Designing a minibinder against a Treponema DUF2764 family protein

The target is a DUF2764 family protein from Treponema: MSSYCYLITQLPSLLCGAVPPLRYQDFLDCALRFLGRQDAAVLGNISLCPVPARDSTGSRVLDRWGEFEYALRCALARERADRLRWDTPVEVRQCPVAQESVARAARVAVSLDDPLEAEYFLNDARFSFVEGCRPLDPFSSEAVFLYGLQLMLLTHRSRFTMQAGSKAYAALYYTILGAYT

The starting minibinder is: MKELVELMNYSSKNTFDAEAYIQLFLKSKKYSKEEKIEVLKLEIEVVEEDLKKAEEIYKKNPELEKEYLYAKEKLENLKKRLEELLKEVESQ

Backbone model:
Amino acid sequence: MSSYCYLITQLPSLLCGAVPPLRYQDFLDCALRFLGRQDAAVLGNISLCPVPARDSTGSRVLDRWGEFEYALRCALARERADRLRWDTPVEVRQCPVAQESVARAARVAVSLDDPLEAEYFLNDARFSFVEGCRPLDPFSSEAVFLYGLQLMLLTHRSRFTMQAGSKAYAALYYTILGAYT
Amino acid sequence: MKELVELMNYSSKNTFDAEAYIQLFLKSKKYSKEEKIEVLKLEIEVVEEDLKKAEEIYKKNPELEKEYLYAKEKLENLKKRLEELLKEVESQ
Repeated sequence: MSSYCYLITQLPSLLCGAVPPLRYQDFLDCALRFLGRQDAAVLGNISLCPVPARDSTGSRVLDRWGEFEYALRCALARERADRLRWDTPVEVRQCPVAQESVARAARVAVSLDDPLEAEYFLNDARFSFVEGCRPLDPFSSEAVFLYGLQLMLLTHRSRFTMQAGSKAYAALYYTILGAYT
Repeated sequence: MKELVELMNYSSKNTFDAEAYIQLFLKSKKYSKEEKIEVLKLEIEVVEEDLKKAEEIYKKNPELEKEYLYAKEKLENLKKRLEELLKEVESQ
């Protein structure tokens, strides 16, 4: 089990909903200087859209993320179909029934009229789920993978936050509420 | 609008529910008729690109014929539905 104390102490803290404190590529460049070959391969394969996996990623954090994200996407598809009064899609019928917390998040997101607002909510819910996967050892390889995943989520969020910043409400939210965090 | 289209496609990836998400978007009160038309045109372009990519993958991997034909049918049906929706929105 590798310990990455020096790497982890160099990384700025991540906050849910905040502007990412560094670029994902800069994190990767830094992390790859310290990671062993197997851990580097795992980090390089982190995805915000994981395929339902038959094989373990080699990381408990990333395996739990993949299960959660797929369950959430299935729950969203069910809720979207239900809202339109459509039959559940064939591709989704075989998905396991989501845990109550996942199903509730999907219902909230689909109830929002604005898809951008829904995606802000979902990004924050994803960040919080990943935080709940934090390993006991704060300097483990799992902690590095969790950091990478959360940084990806903030980076993804910042793409449409910058796009929405041209609107008066979004600009006010971004500059006053978001920027102080 | 391109970022919104990318985000919606990201959110519906792996579950083939892109049409459902697009239909809910079209019901939104937050977007103008012109913005909805723009999104539909962009989504059609995405489907056309996906059809082209699927064909290129199949040409390099003929053993994937069953998967290719399934994806092609789904994408062609989606494109037809999006074109119908575009006409409906344009006529409002």

All structures and binding changes described here are computed, not measured, and come from a model's assessment of predicted interfaces.

1. Problem: What does Leu7Val do in the binder's first helix? Solution: Predicted affinity holds steady. The shorter valine keeps leucine's contact with target Glu119 and also meets Phe160, so a smaller hydrophobic residue seems to fit. Only improvements are carried forward, which leaves the starting design as the parent sequence.

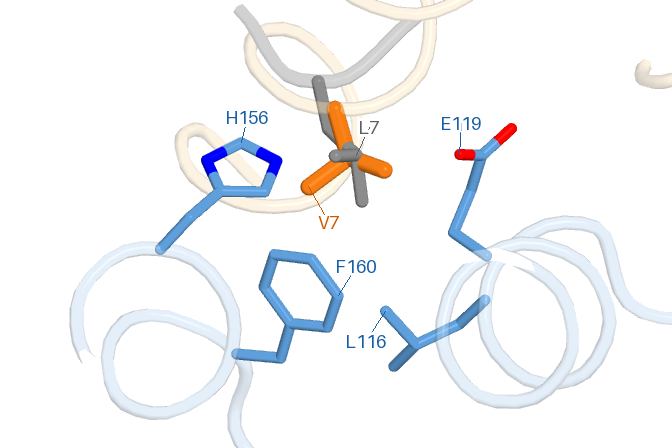
Leu7Val, with the old side chain in gray, the new one in orange, and target Leu116, Glu119, His156 and Phe160 in blue. Each close-up shows one of several predicted models, with close polar atoms joined by dashes; only those that persist from model to model count as bonds in the text.

2. Problem: How does Leu24Gln fare in the binder's second helix? Solution: It underperforms in silico. Leucine rests against target Arg80, Arg83 and Leu84, whereas glutamine hydrogen-bonds to the Val110 backbone, and the binder shifts. The arginines' hydrocarbon stems and Leu84 probably prefer a nonpolar partner.

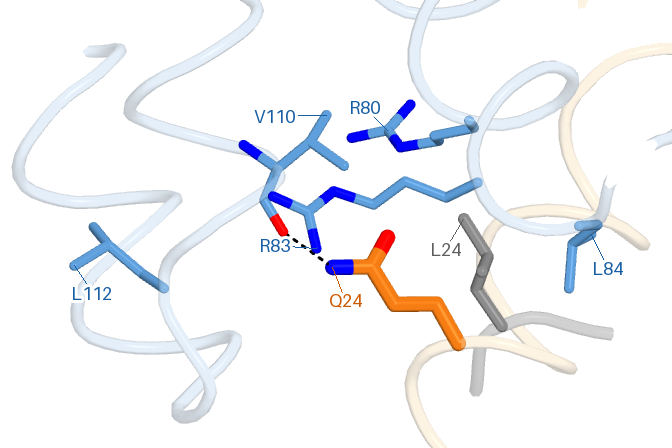
Leu24Gln with target Arg80, Arg83, Leu84 and Val110.

3. Problem: What follows from Lys30His, in the loop after the binder's second helix? Solution: The change is predicted to be harmless. Histidine retains lysine's contact with target Asp114 and adds packing and a hydrogen bond with Asp113. The binder also moves and its Tyr10 leaves target Cys49, perhaps cancelling any gain.

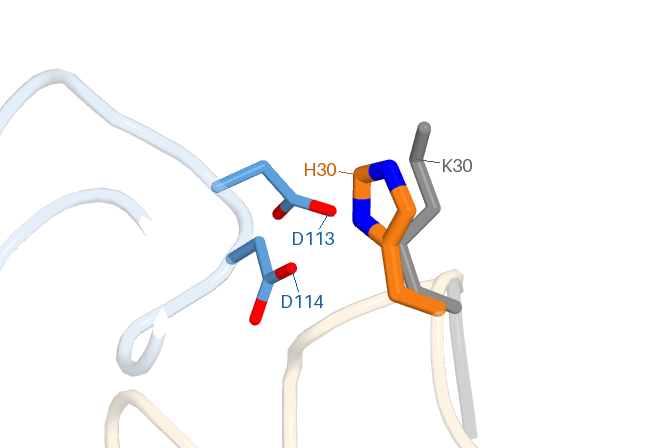
Lys30His beside target Asp113 and Asp114.

4. Problem: What happens with Tyr70Leu in the binder's fourth helix? Solution: Predicted affinity falls. Tyrosine hydrogen-bonds to target Glu91, while leucine finds no lasting partner. The cost could come from losing the hydroxyl, the aromatic ring or both.

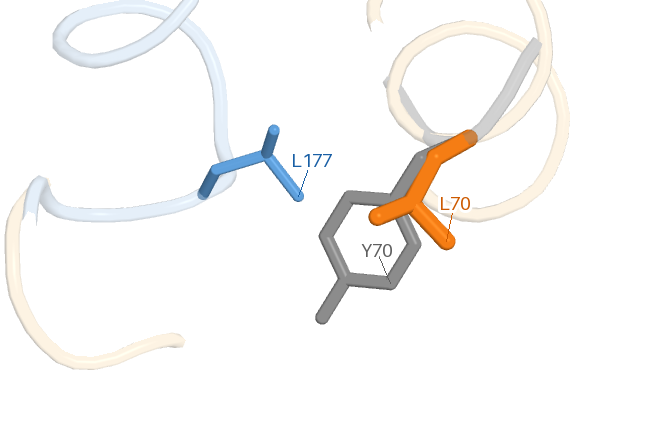
Tyr70Leu shown with target Leu177.

5. Problem: How does the binder's second helix take Asp17Ile? Solution: The change is predicted to be harmful. Isoleucine still touches target Ala77 but cannot replace aspartate's salt bridge to Arg80, the likely source of the loss. The binder shifts too, giving up some contact with target Arg73.

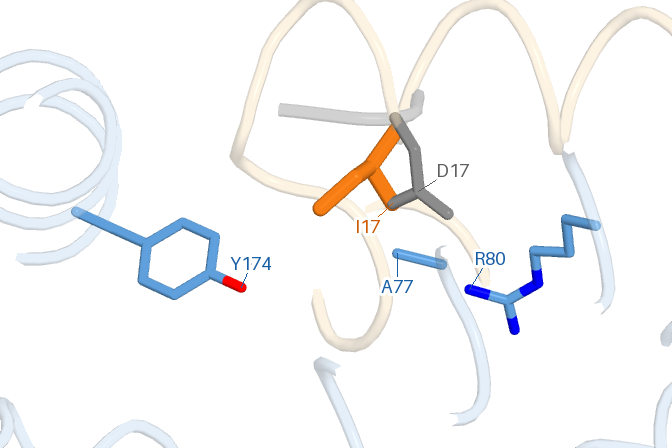
Asp17Ile with target Ala77, Arg80 and Tyr174.

6. Problem: What about an aromatic ring at that position, with Asp17Phe? Solution: Predicted affinity is lower than for the parent sequence. Again the contact with target Ala77 survives and the salt bridge to Arg80 disappears, and this time the binder docks differently. Together, these rounds suggest that hydrophobic bulk cannot stand in for the negative charge.

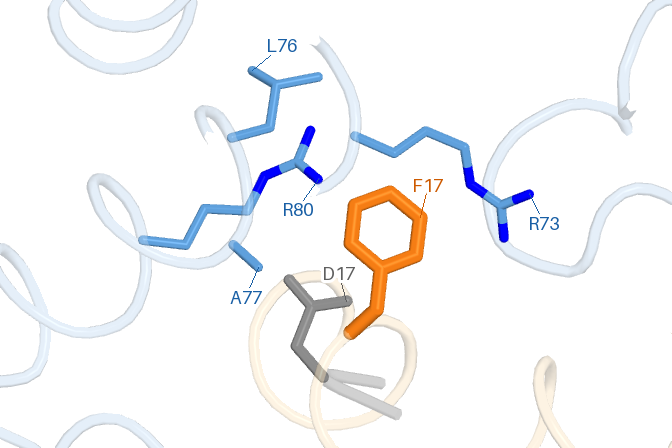
Asp17Phe among target Arg73, Leu76, Ala77 and Arg80.

7. Problem: Where does Tyr21Asp, a turn further along the helix, leave the binder? Solution: It performs about as well as the parent sequence in silico. Tyrosine lies against target Arg80 and Pro115 and hydrogen-bonds to Glu119. In a shifted pose, aspartate forms a salt bridge with Arg80 but sits near the negative Glu119, so gains and losses may balance.

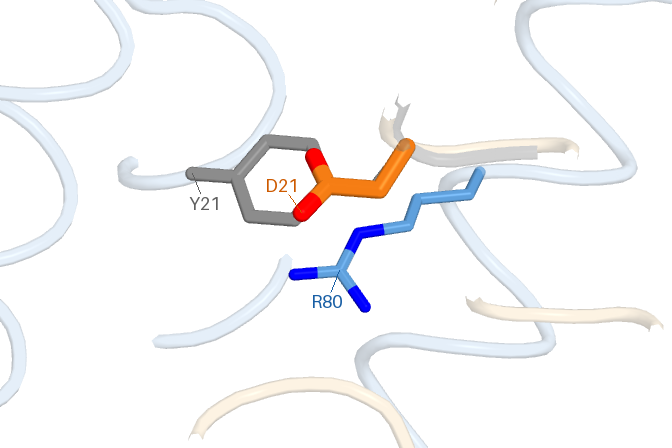
Tyr21Asp next to target Arg80.

8. Problem: What does Lys13Ile do in the loop joining the binder's first two helices? Solution: Predicted affinity rises, and this becomes the parent sequence. Lysine touches target Cys49 and hydrogen-bonds through its backbone to Arg73, while isoleucine settles against the target's Tyr70, Arg73 and Cys74. As the pose adjusts, binder Phe16 moves from target Glu91 to Ala81, Trp86 and Pro89. Similar movement brings no gain in round 7, so the benefit may be local, from new packing or from removing a positive charge near Arg73.

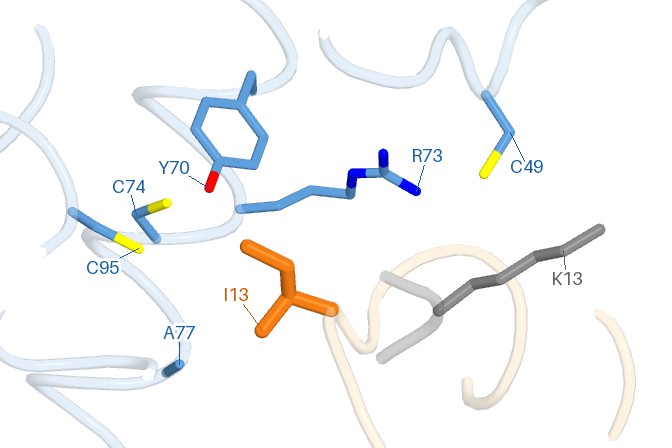
Lys13Ile with target Cys49, Tyr70, Arg73 and Cys74.

9. Problem: What is the effect of Asp50Asn in the binder's third helix? Solution: Predicted affinity is essentially unchanged. Aspartate has no consistent contact, and the neutral asparagine reaches target Leu172. That added touch apparently counts for little.

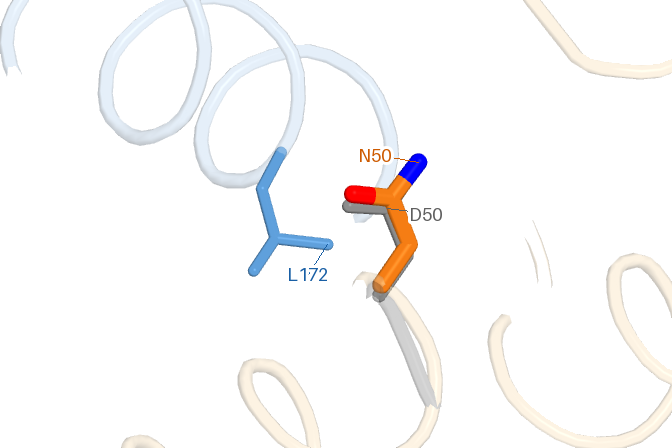
Asp50Asn near target Leu172.

10. Problem: How does Ala20Tyr play out in the binder's second helix? Solution: The variant underperforms in silico. Alanine sits against target Trp86, but tyrosine lies on Arg80, Arg83 and Leu84, with the binder in a different pose. The ring is probably too large for the space beside Trp86.

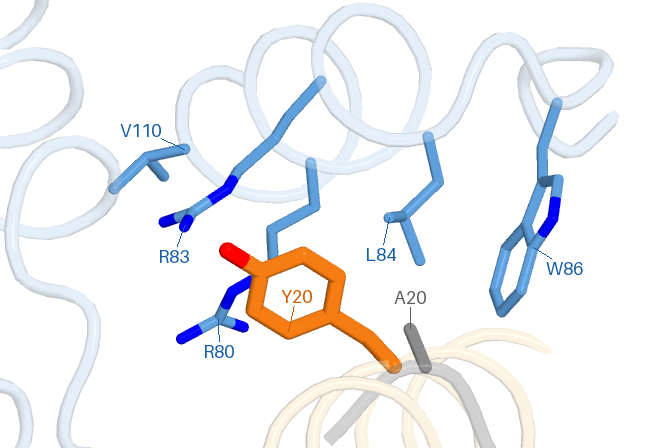
Ala20Tyr with target Arg80, Arg83, Leu84 and Trp86.

11. Problem: What comes of Glu63Lys, a charge reversal in the loop before the binder's fourth helix? Solution: It is predicted to be harmless. Neither residue makes sustained contact with the target, which probably explains the indifference to charge.

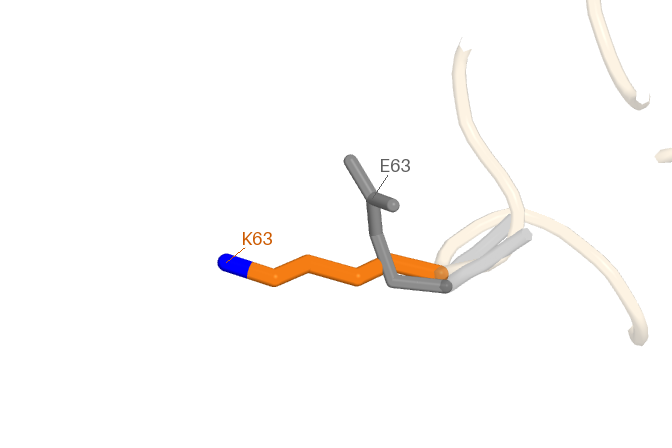
Glu63Lys, with no target residue near enough to draw.

12. Problem: What happens when the binder's first loop takes Ile13Ser? Solution: The variant outperforms the parent sequence in silico and replaces it. Isoleucine's packing against target Tyr70, Arg73 and Cys74 gives way to a hydrogen bond from serine to the Arg73 backbone. The backbone of binder Ser11 also gains a hydrogen bond to target Arg80. Hydrophobic bulk thus seems unnecessary here, and a small, uncharged polar residue may seat the loop better.

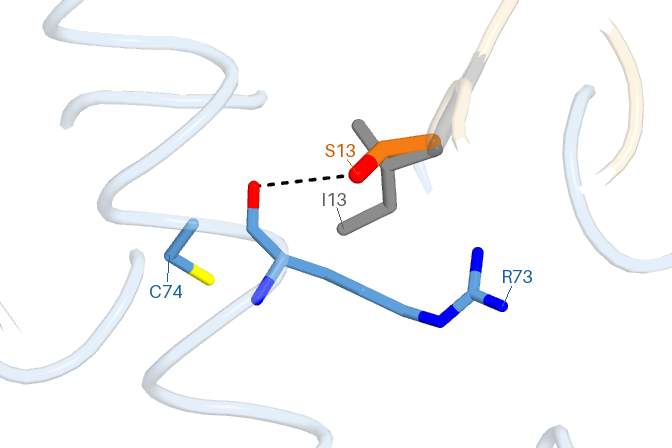
Ile13Ser beside target Arg73 and Cys74.

13. Problem: How does the neighbouring loop change, Ser12Glu, fare? Solution: Predicted affinity falls sharply. Serine only grazes target Arg73 and Arg80, and glutamate pairs steadily with neither, despite its opposite charge. The binder shifts, and its Leu4, Leu7 and Met8 lose contact with target Leu116, His156 and Pro115, respectively. The longer side chain may not fit without displacing the first helix.

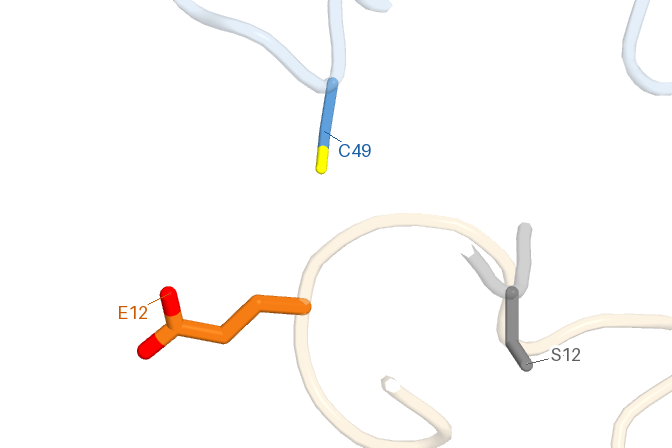
Ser12Glu shown with target Cys49.

14. Problem: What does Leu7Val do in the first helix now that the binder carries Ser13? Solution: It is predicted to be helpful and joins the parent sequence. Leucine touches target Glu119 and His156, while valine nestles among Pro115, Leu116, Glu119 and Phe160. This broader packing seems to outweigh hydrogen bonds lost elsewhere, to target Leu48 and Glu119. The same change is neutral in round 1, so its value appears to depend on the surrounding sequence.

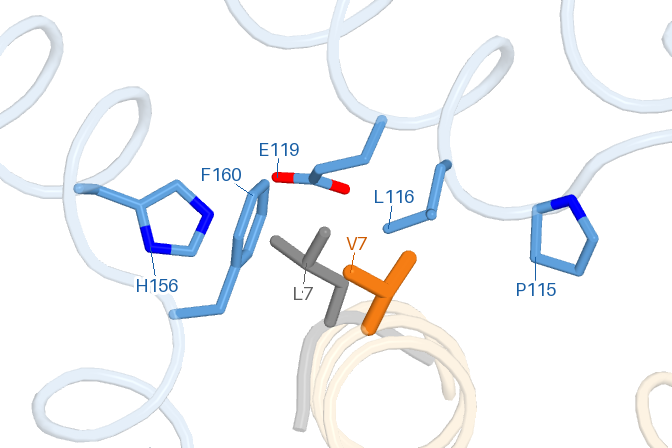
Leu7Val among target Pro115, Leu116, Glu119, His156 and Phe160.

15. Problem: How does Tyr10Trp, also in the first helix, affect the binder? Solution: Predicted affinity stays level. Tryptophan preserves the contacts with target Cys49, Glu119 and His156, and its backbone still bonds to Arg73. It trades target Lys167 for Leu48 and Arg126, so the site appears to accept a larger ring without rewarding it.

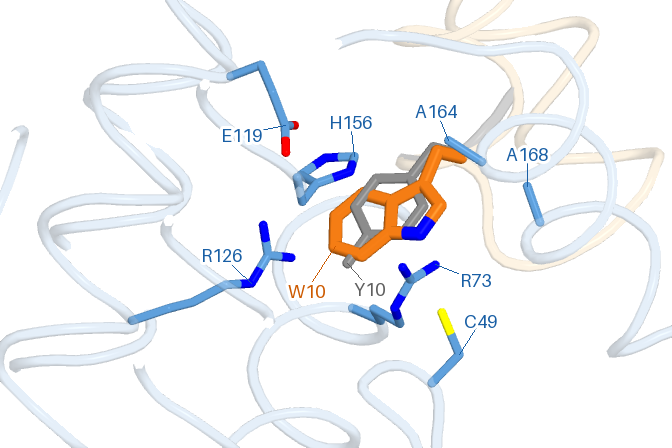
Tyr10Trp with target Cys49, Arg73, Glu119, Arg126 and His156.

16. Problem: What about Asn9Ile, one binder residue earlier? Solution: It roughly matches the parent sequence in silico. Asparagine just brushes target Lys167, whereas isoleucine leans on Lys167 and Tyr169. Binder Lys29 loses its backbone hydrogen bond to target Asp113, possibly offsetting the extra packing.

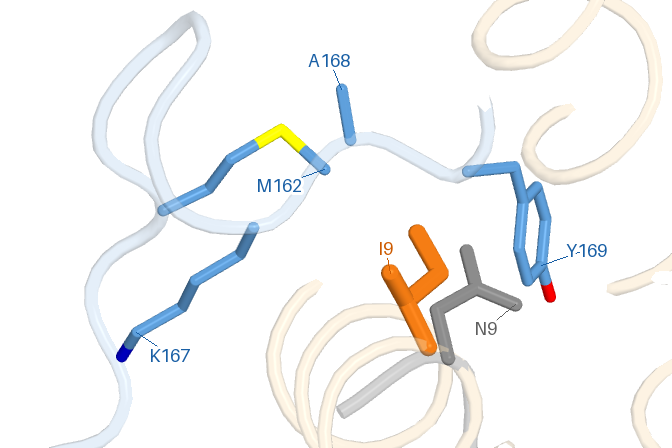
Asn9Ile near target Met162, Lys167, Ala168 and Tyr169.

17. Problem: What does Tyr10Ile do in the binder's first helix? Solution: Predicted affinity is far lower. Isoleucine keeps the backbone bond to target Arg73 and the contact with His156, but loses Cys49, Glu119 and Lys167. The pose shifts, drawing binder Val7 away from target Pro115 and Leu116. Since tryptophan is tolerated, this site probably needs a broad aromatic surface.

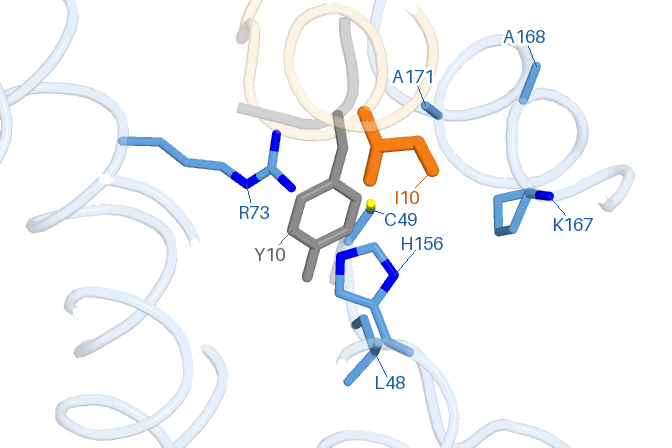
Tyr10Ile with target Cys49, Arg73, His156 and Lys167.

18. Problem: How does the binder's fourth helix respond to Tyr70Phe? Solution: The change is predicted to be harmless, and the parent sequence stands. Tyrosine's hydrogen bond to target Glu91 and packing against Thr175 give way to a faint contact with Thr181. Leucine's loss in round 4, on an earlier parent sequence, suggests that the ring matters more than the hydroxyl, though the contacts do not show why.

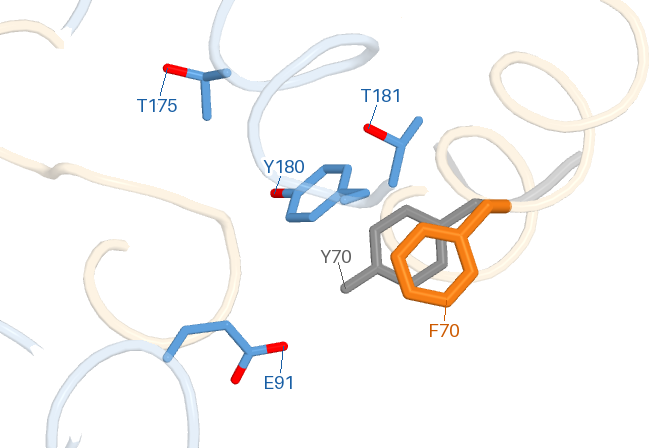
Tyr70Phe with target Glu91, Thr175, Tyr180 and Thr181.

The best design comes from round 14 and carries Leu7Val and Lys13Ser, the latter reached by way of isoleucine. Its interface is modelled with confidence, and its predicted affinity is far higher than the starting design's.

Its sequence is: MKELVEVMNYSSSNTFDAEAYIQLFLKSKKYSKEEKIEVLKLEIEVVEEDLKKAEEIYKKNPELEKEYLYAKEKLENLKKRLEELLKEVESQ

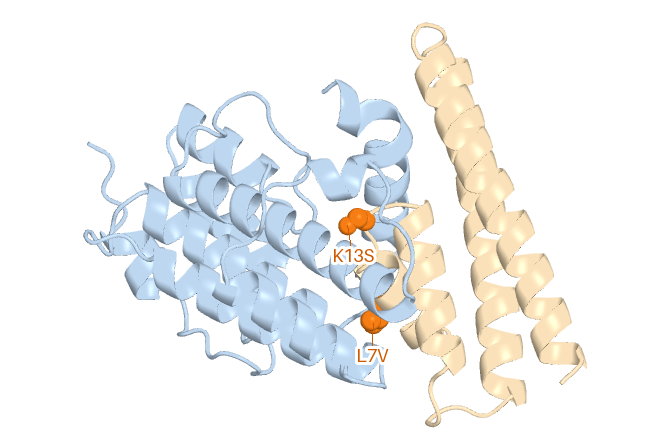
The final complex, with the target in pale blue, the binder in pale orange and the changed side chains, Val7 and Ser13, as orange spheres.

In the binder's first helix, the predictions favor a compact hydrophobic residue at position 7, facing target Pro115, Leu116 and Phe160, and a large aromatic at 10, against Cys49, Glu119 and His156. In the following loop they favor serine at 12 and 13, with the latter bonding to the backbone of target Arg73. The second helix does best with a negative charge at 17 for target Arg80, a small residue at 20 beside Trp86, and a nonpolar one at 24 against Arg80, Arg83 and Leu84. An aromatic ring also seems worth keeping at binder position 70.

The changes to avoid, by the same predictions, are above all glutamate at binder position 12 and isoleucine at 10, followed by hydrophobic replacements at 17, bulk at 20, glutamine at 24 and leucine at 70.